# Fitting a helical minibinder to a plasmid stabilization protein

A binder at this site had to cover exposed hydrophobic side chains while accommodating the glutamines, arginines and polar strand backbone around them. The target was a plasmid stabilization system protein from Mycobacteriales, and the binder was a 90-residue miniprotein that faced it with its second and third helices.

Target sequence: MTAVYQIDLTRRAARDLRKIQRGDPKLYGQIIHAIQALSTDPYPDGHVDLGGREGYRIRVRDHRILYSVEDHRLIVEVARVGPRGDVYK

Starting binder sequence: MVDELERKIDEQLEKVRESIKTVPNIDDLFFLFMVHKTKASRAIKKVRGLSYLLSKEERERLEEVVDEKLEEFNALYAEIMKQRAEWEAQ

The two are predicted to dock like this:
Amino acid sequence: MTAVYQIDLTRRAARDLRKIQRGDPKLYGQIIHAIQALSTDPYPDGHVDLGGREGYRIRVRDHRILYSVEDHRLIVEVARVGPRGDVYK
Amino acid sequence: MVDELERKIDEQLEKVRESIKTVPNIDDLFFLFMVHKTKASRAIKKVRGLSYLLSKEERERLEEVVDEKLEEFNALYAEIMKQRAEWEAQ
């Protein structure tokens, strides 16, 4: 039986995604697809454990998706989405 | 307090239902689902944080409402996933 995680977006992540949607719709679609895949596998190939309370990162082209996982509640929270320098500030 | 929560969640469910009918892009539809689901999740968390103000009966009703509404969200998610599968089959 495959667990399905709920995916929550911070307000910052939602704004990040709308900005990408307007600027690069093809990349936006790729990012949305990658986020959706976290609902069934929050630790996909290429994920990076950022250590401690900083959570995880996956990469789509030149963009990063920063997220945290609460396995016991089956929740993935996407905190930021953007180019390398934008998501770490 | 529980009645107000139910109305807020129903508003988000209705926005998802409307989006399923009107939004043609599957990626946009999934994005909108996440936005509305998150708003419902935050409202639930807020009311649960104030549960000390609720009677035992109100706490039981709260969890019945939450369970019912989360089931409705799950059904809408399954519908969106069905649309994605149909899109991929084209």

All structures and changes in binding described here were computed, not measured. Each variant was compared with its parent, the best design up to that point, and all substitutions were in the binder.

## 1. R84→W

Predicted affinity rose with R84→W. On helix 3, the arginine had lain against target Q36 and hydrogen-bonded to it. Tryptophan gave up that bond but spread across target I32, H33 and Q36, suggesting that its broad ring covered this helix better. Binder D27 also gained a hydrogen bond to target H33. This variant became the parent.

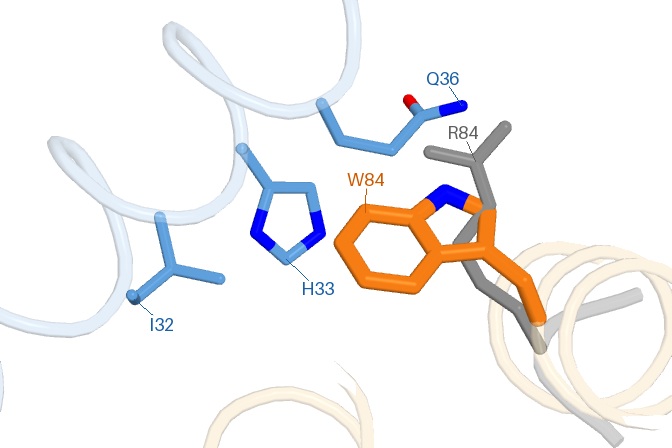
R84→W beside target I32, H33 and Q36, with the old side chain gray, the new one orange and target residues blue. Dashes in these pictures mark polar contacts in a single prediction; the text goes by what most predictions agree on, which may be fewer bonds.

## 2. F30→S

F30→S was expected to hurt binding severely. The phenylalanine, on helix 2, had rested against target I32 and Q36, and with serine the binder could not be placed reliably. A small polar side chain probably could not replace the ring's hydrophobic surface.

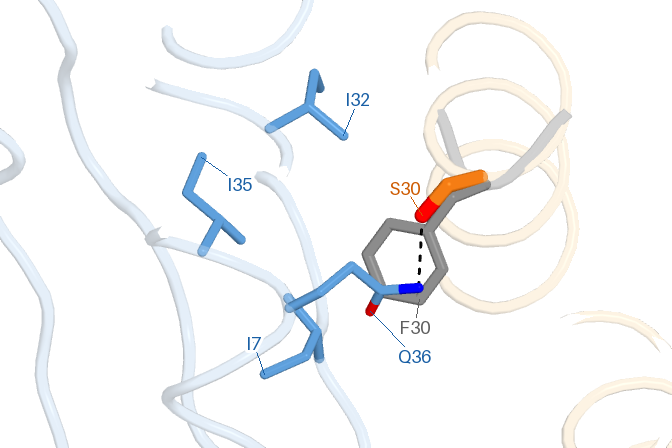
F30→S with target I7, I32, I35 and Q36.

## 3. D27→S, D28→F and K37→E

Together, D27→S, D28→F and K37→E lowered predicted affinity sharply. In the parent's helix 2, D27 had met target I32 and H33, D28 had hydrogen-bonded to target Q21 and Y28, and K37 had grazed target Q6. The binder now sat differently, with S27 and F28 against the target strand and E37 in a salt bridge with target R18. The charge reversal may have encouraged this shift, but its effect was not isolated.

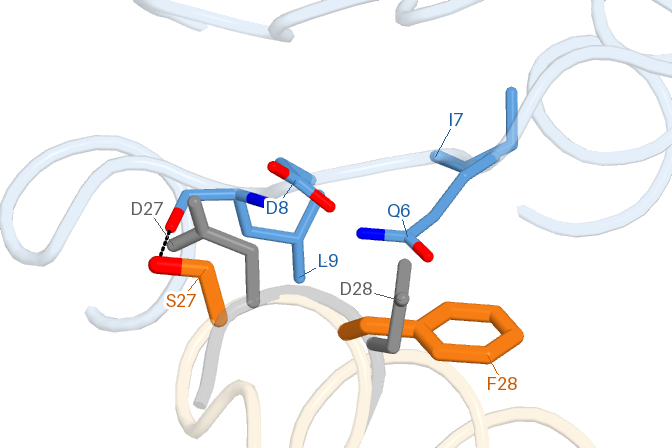
D27→S and D28→F near target Q6, I7, D8 and L9, with the parent superimposed on the variant.

## 4. M81→T

A large fall in predicted affinity followed M81→T. Methionine had reached from helix 3 to target Q36, which the shorter, branched threonine scarcely touched. Binder W84 also lost contact with target I32, so methionine may have supported the neighboring packing as well.

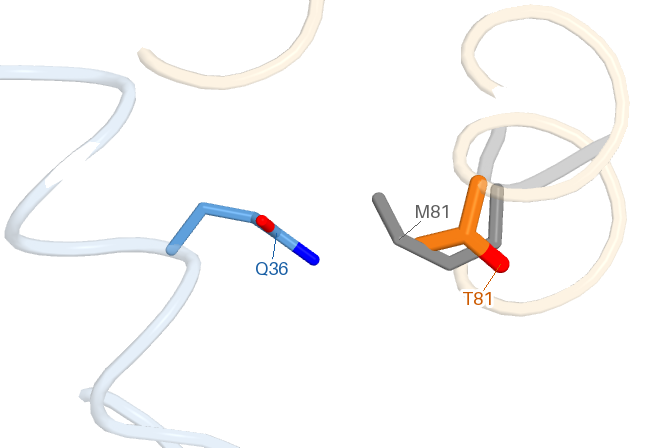
M81→T beside target Q36.

## 5. S19→A, P24→K and L32→E

Predicted affinity was essentially unchanged by S19→A, P24→K and L32→E. These positions lay in helix 1, the following loop and helix 2, respectively. None made lasting contact with the target before or after, which probably explained the tolerance. The parent was retained.

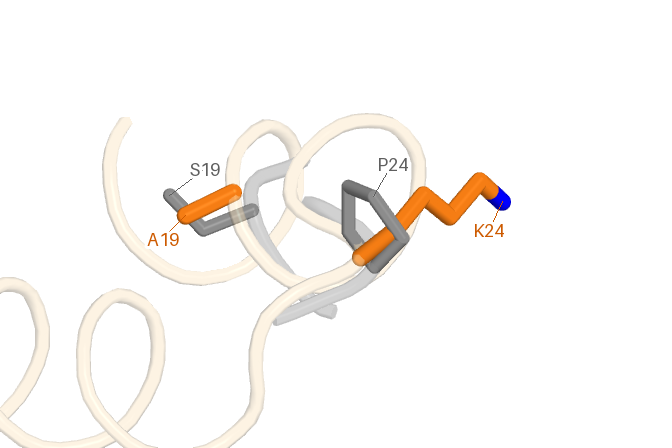
S19→A and P24→K, with no target residue near enough to draw.

## 6. R42→Y

R42→Y was expected neither to help nor to hurt. The helix 2 arginine had hydrogen-bonded to the backbone of target L9, but sat near the like charge of target R11. Tyrosine bonded to target E77 instead. The new bond and relief from repulsion may have offset the lost contacts, and the substitution was not kept.

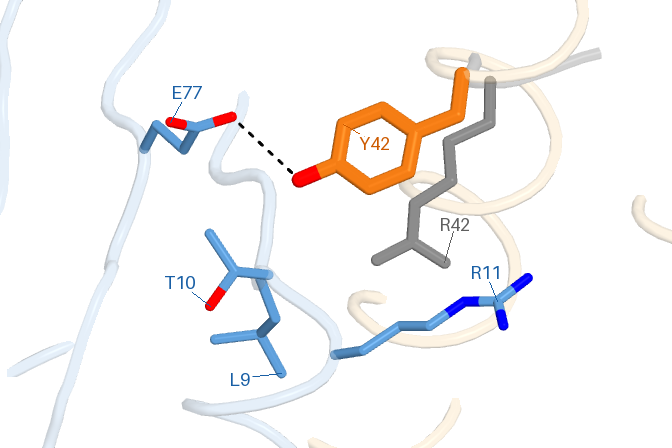
R42→Y among target L9, T10, R11 and E77.

## 7. D27→H, F30→Y and Y77→H

The combination of D27→H, F30→Y and Y77→H raised predicted affinity. Binder H27 lay against target Y28, G29 and I32, trading the aspartate's hydrogen bond to target H33 for wider packing. Binder Y30 preserved the ring contacts with target I32 and Q36, while H77, on helix 3, gave up the tyrosine's contacts with target V4 and S39. Better coverage of the target helix was a plausible cause, though no single substitution could be credited. All three were carried forward.

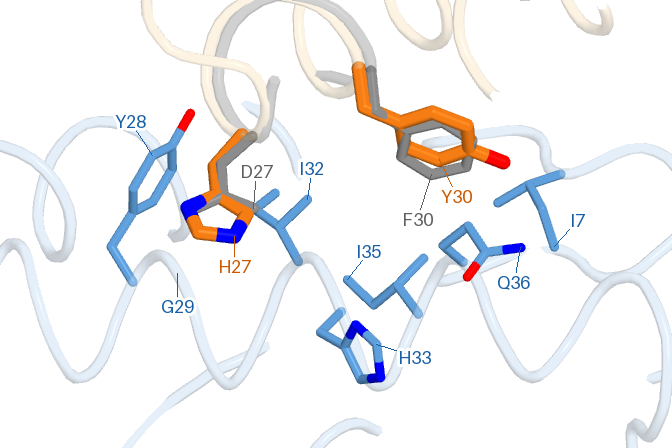
D27→H and F30→Y with target I7, Y28, G29, I32, H33, I35 and Q36.

## 8. Y30→S, F31→W and R42→W

Predicted affinity fell steeply with Y30→S, F31→W and R42→W. Binder F31, on helix 2, had nestled among target L9, A14, L17, R18 and I32, whereas the bulkier tryptophan kept only L17 and I32. Binder S30 hardly reached target I32 and Q36, and W42 lacked the bond to the target L9 backbone. Any of these losses could have contributed.

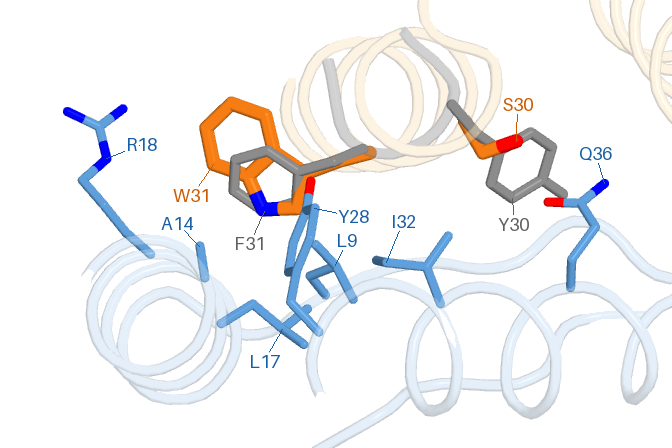
F31→W and Y30→S with target L9, A14, L17, R18, Y28, I32 and Q36.

## 9. F31→I

On its own, F31→I was expected to hurt binding greatly. Isoleucine touched target L17, R18 and Y28 but lost L9, A14 and I32, and the contacts of binder H27 and D28 shifted too. Hydrophobicity alone seemed insufficient here, where the length and flatness of a phenyl ring probably mattered.

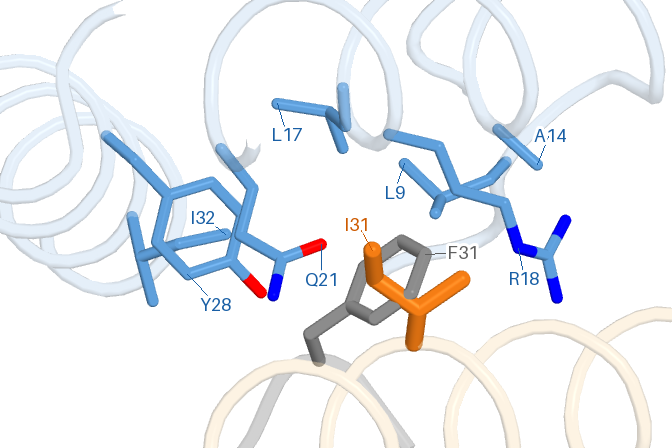
F31→I among target L9, A14, L17, R18, Q21, Y28 and I32.

## 10. D28→F and K37→R

With D28→F and K37→R, predicted affinity rose. Binder F28 leaned on target Q21 in place of the aspartate's hydrogen bonds to target Q21 and Y28. Binder R37 kept the lysine's packing and hydrogen bond with target Q6. Avoiding the cost of stripping water from a carboxylate may have helped, although the two effects were not separated. Both substitutions entered the parent. D28→F had also appeared in variant 3, showing why a group's outcome cannot be assigned to each member.

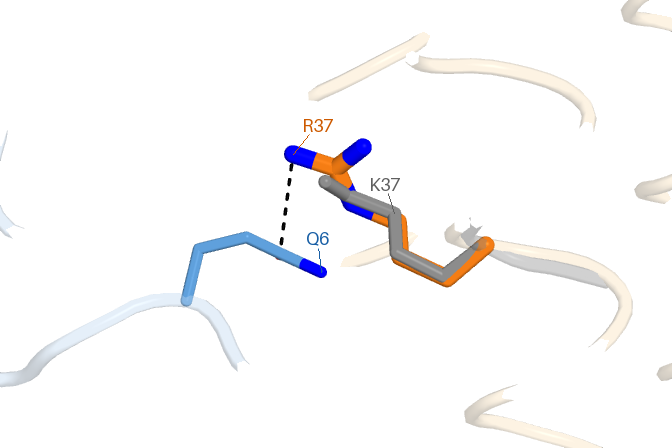
K37→R beside target Q6.

## 11. F28→Y

F28→Y left predicted affinity about level. Either ring rested on target Q21, and the added hydroxyl found no evident partner on the target. The parent kept phenylalanine.

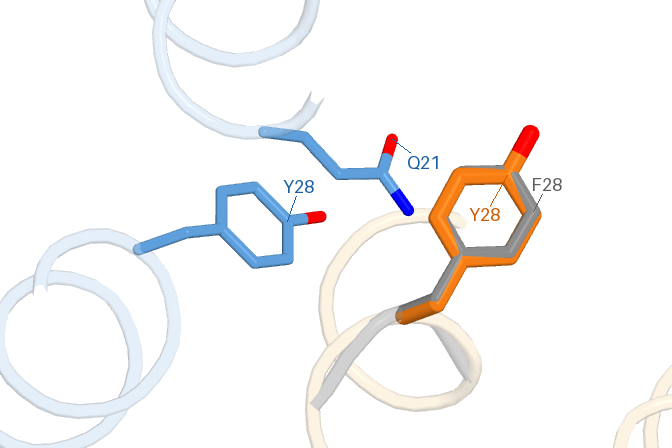
Binder F28→Y beside the target's Q21 and Y28.

## 12. H27→L, F31→Y and R37→T

H27→L, F31→Y and R37→T brought a large fall in predicted affinity. Binder L27 lacked the histidine's contact with target Y28, and binder F28 lost target Q21. Yet binder Y31 retained the phenylalanine's neighbors, and T37 hydrogen-bonded to the target strand at Q6 and I7. The contacts did not readily explain so large a fall, though burying the hydroxyl of Y31 was one possible cost.

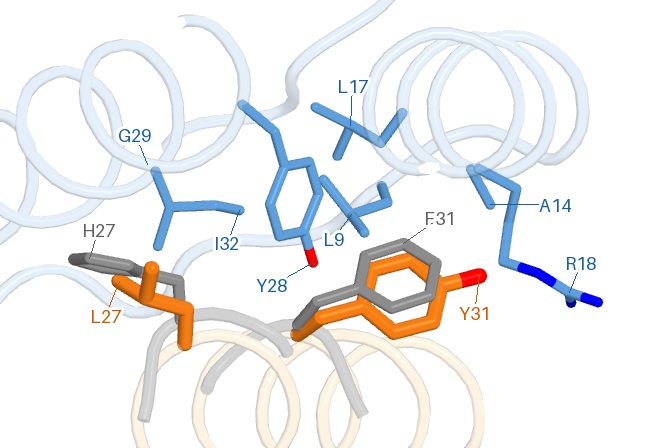
F31→Y and H27→L with target L9, A14, L17, R18, Y28, G29 and I32.

## 13. Y30→N, F31→L and M34→Y

Binding was expected to suffer badly from Y30→N, F31→L and M34→Y. The parent's rings at 30 and 31 had covered the target helices, while M34, a turn further along helix 2, had fitted against target I7, L9 and I35. No dependable model of the complex emerged. Shrinking both rings while enlarging the flexible methionine probably spoiled the hydrophobic fit.

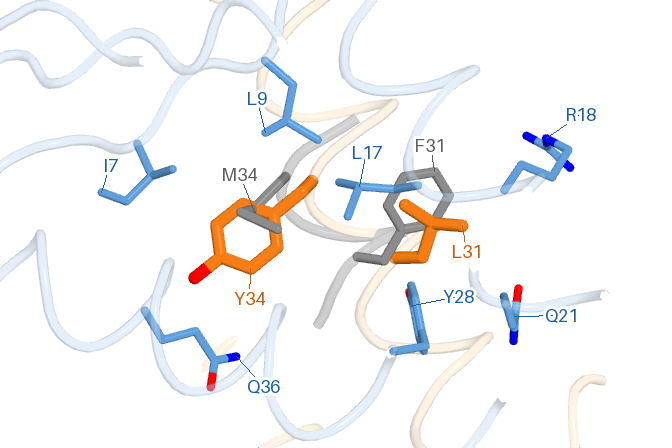
F31→L and M34→Y with target I7, L9, L17, R18, Q21, Y28 and Q36.

## 14. P24→K

Predicted affinity held steady with P24→K. As in variant 5, neither side chain at this loop position engaged the target consistently. Proline stayed in the parent.

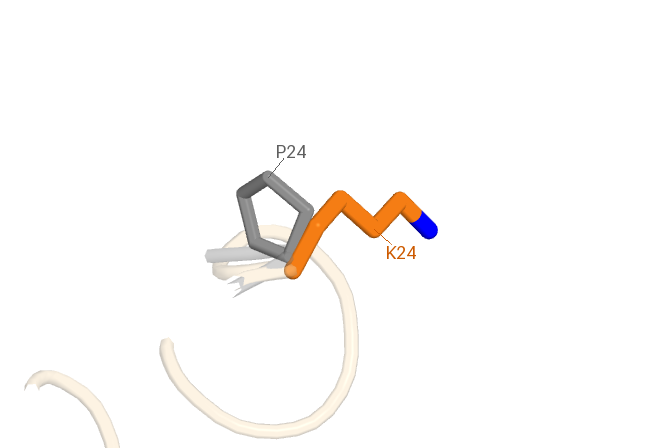
P24→K, with no target residue close enough to show.

## 15. Y30→H and E88→D

Predicted affinity dropped far below the parent's with Y30→H and E88→D. Binder H30 still touched target I32, but hydrogen-bonded to Q36 instead of packing against it. On helix 3, D88 lost the glutamate's glancing contact with target H33. The smaller, more polar ring at 30 seemed the likelier cause, though it was not tested alone.

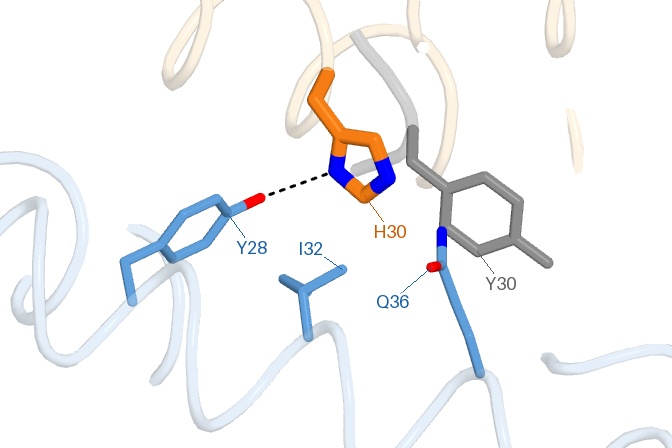
Y30→H beside target Y28, I32 and Q36.

## 16. F31→L, R37→E and E88→D

F31→L, R37→E and E88→D were together expected to hurt severely. They removed the ring lodged among target L9, A14, L17 and R18, reversed the charge beside target Q6, and shortened a side chain near target H33. The binder's placement was too uncertain to interpret, but the result was consistent with the other replacements of F31.

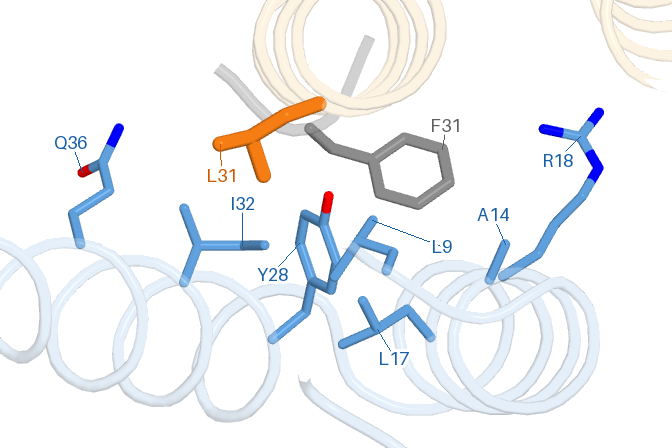
F31→L with target L9, A14, L17, R18, Y28, I32 and Q36.

## The best design and what the target favors

Variant 10 ranked best overall, with predicted affinity far above that of the start. It carried D27→H, D28→F, F30→Y, K37→R, Y77→H and R84→W.

Final binder sequence: MVDELERKIDEQLEKVRESIKTVPNIHFLYFLFMVHRTKASRAIKKVRGLSYLLSKEERERLEEVVDEKLEEFNALHAEIMKQWAEWEAQ

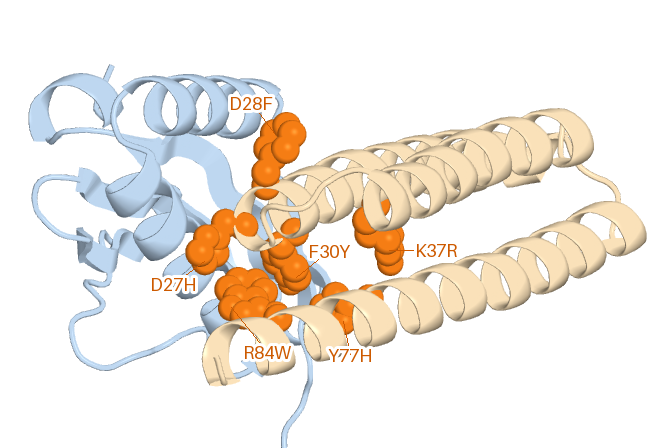
The final complex, with the target pale blue, the binder pale orange and side chains that differ from the start as orange spheres.

The predictions favored a largely aromatic face on binder helix 2. Position 31 preferred phenylalanine against target L9, A14, L17 and R18, and position 30 suited phenylalanine or tyrosine over target I32 and Q36. Binder M34, never varied alone, covered target I7, L9 and I35. On helix 3, methionine at 81 and tryptophan at 84 were favored around target Q36.

At the rim, the best models had histidine at binder position 27 and phenylalanine or tyrosine at 28. Binder R37 hydrogen-bonded to target Q6, and T38 and R42 to the target L9 backbone, although 42 also tolerated tyrosine. The predictions argued against replacing binder F31, placing smaller polar residues at 30 or 81 and, on the weaker evidence of combined substitutions, putting a negative charge at 37.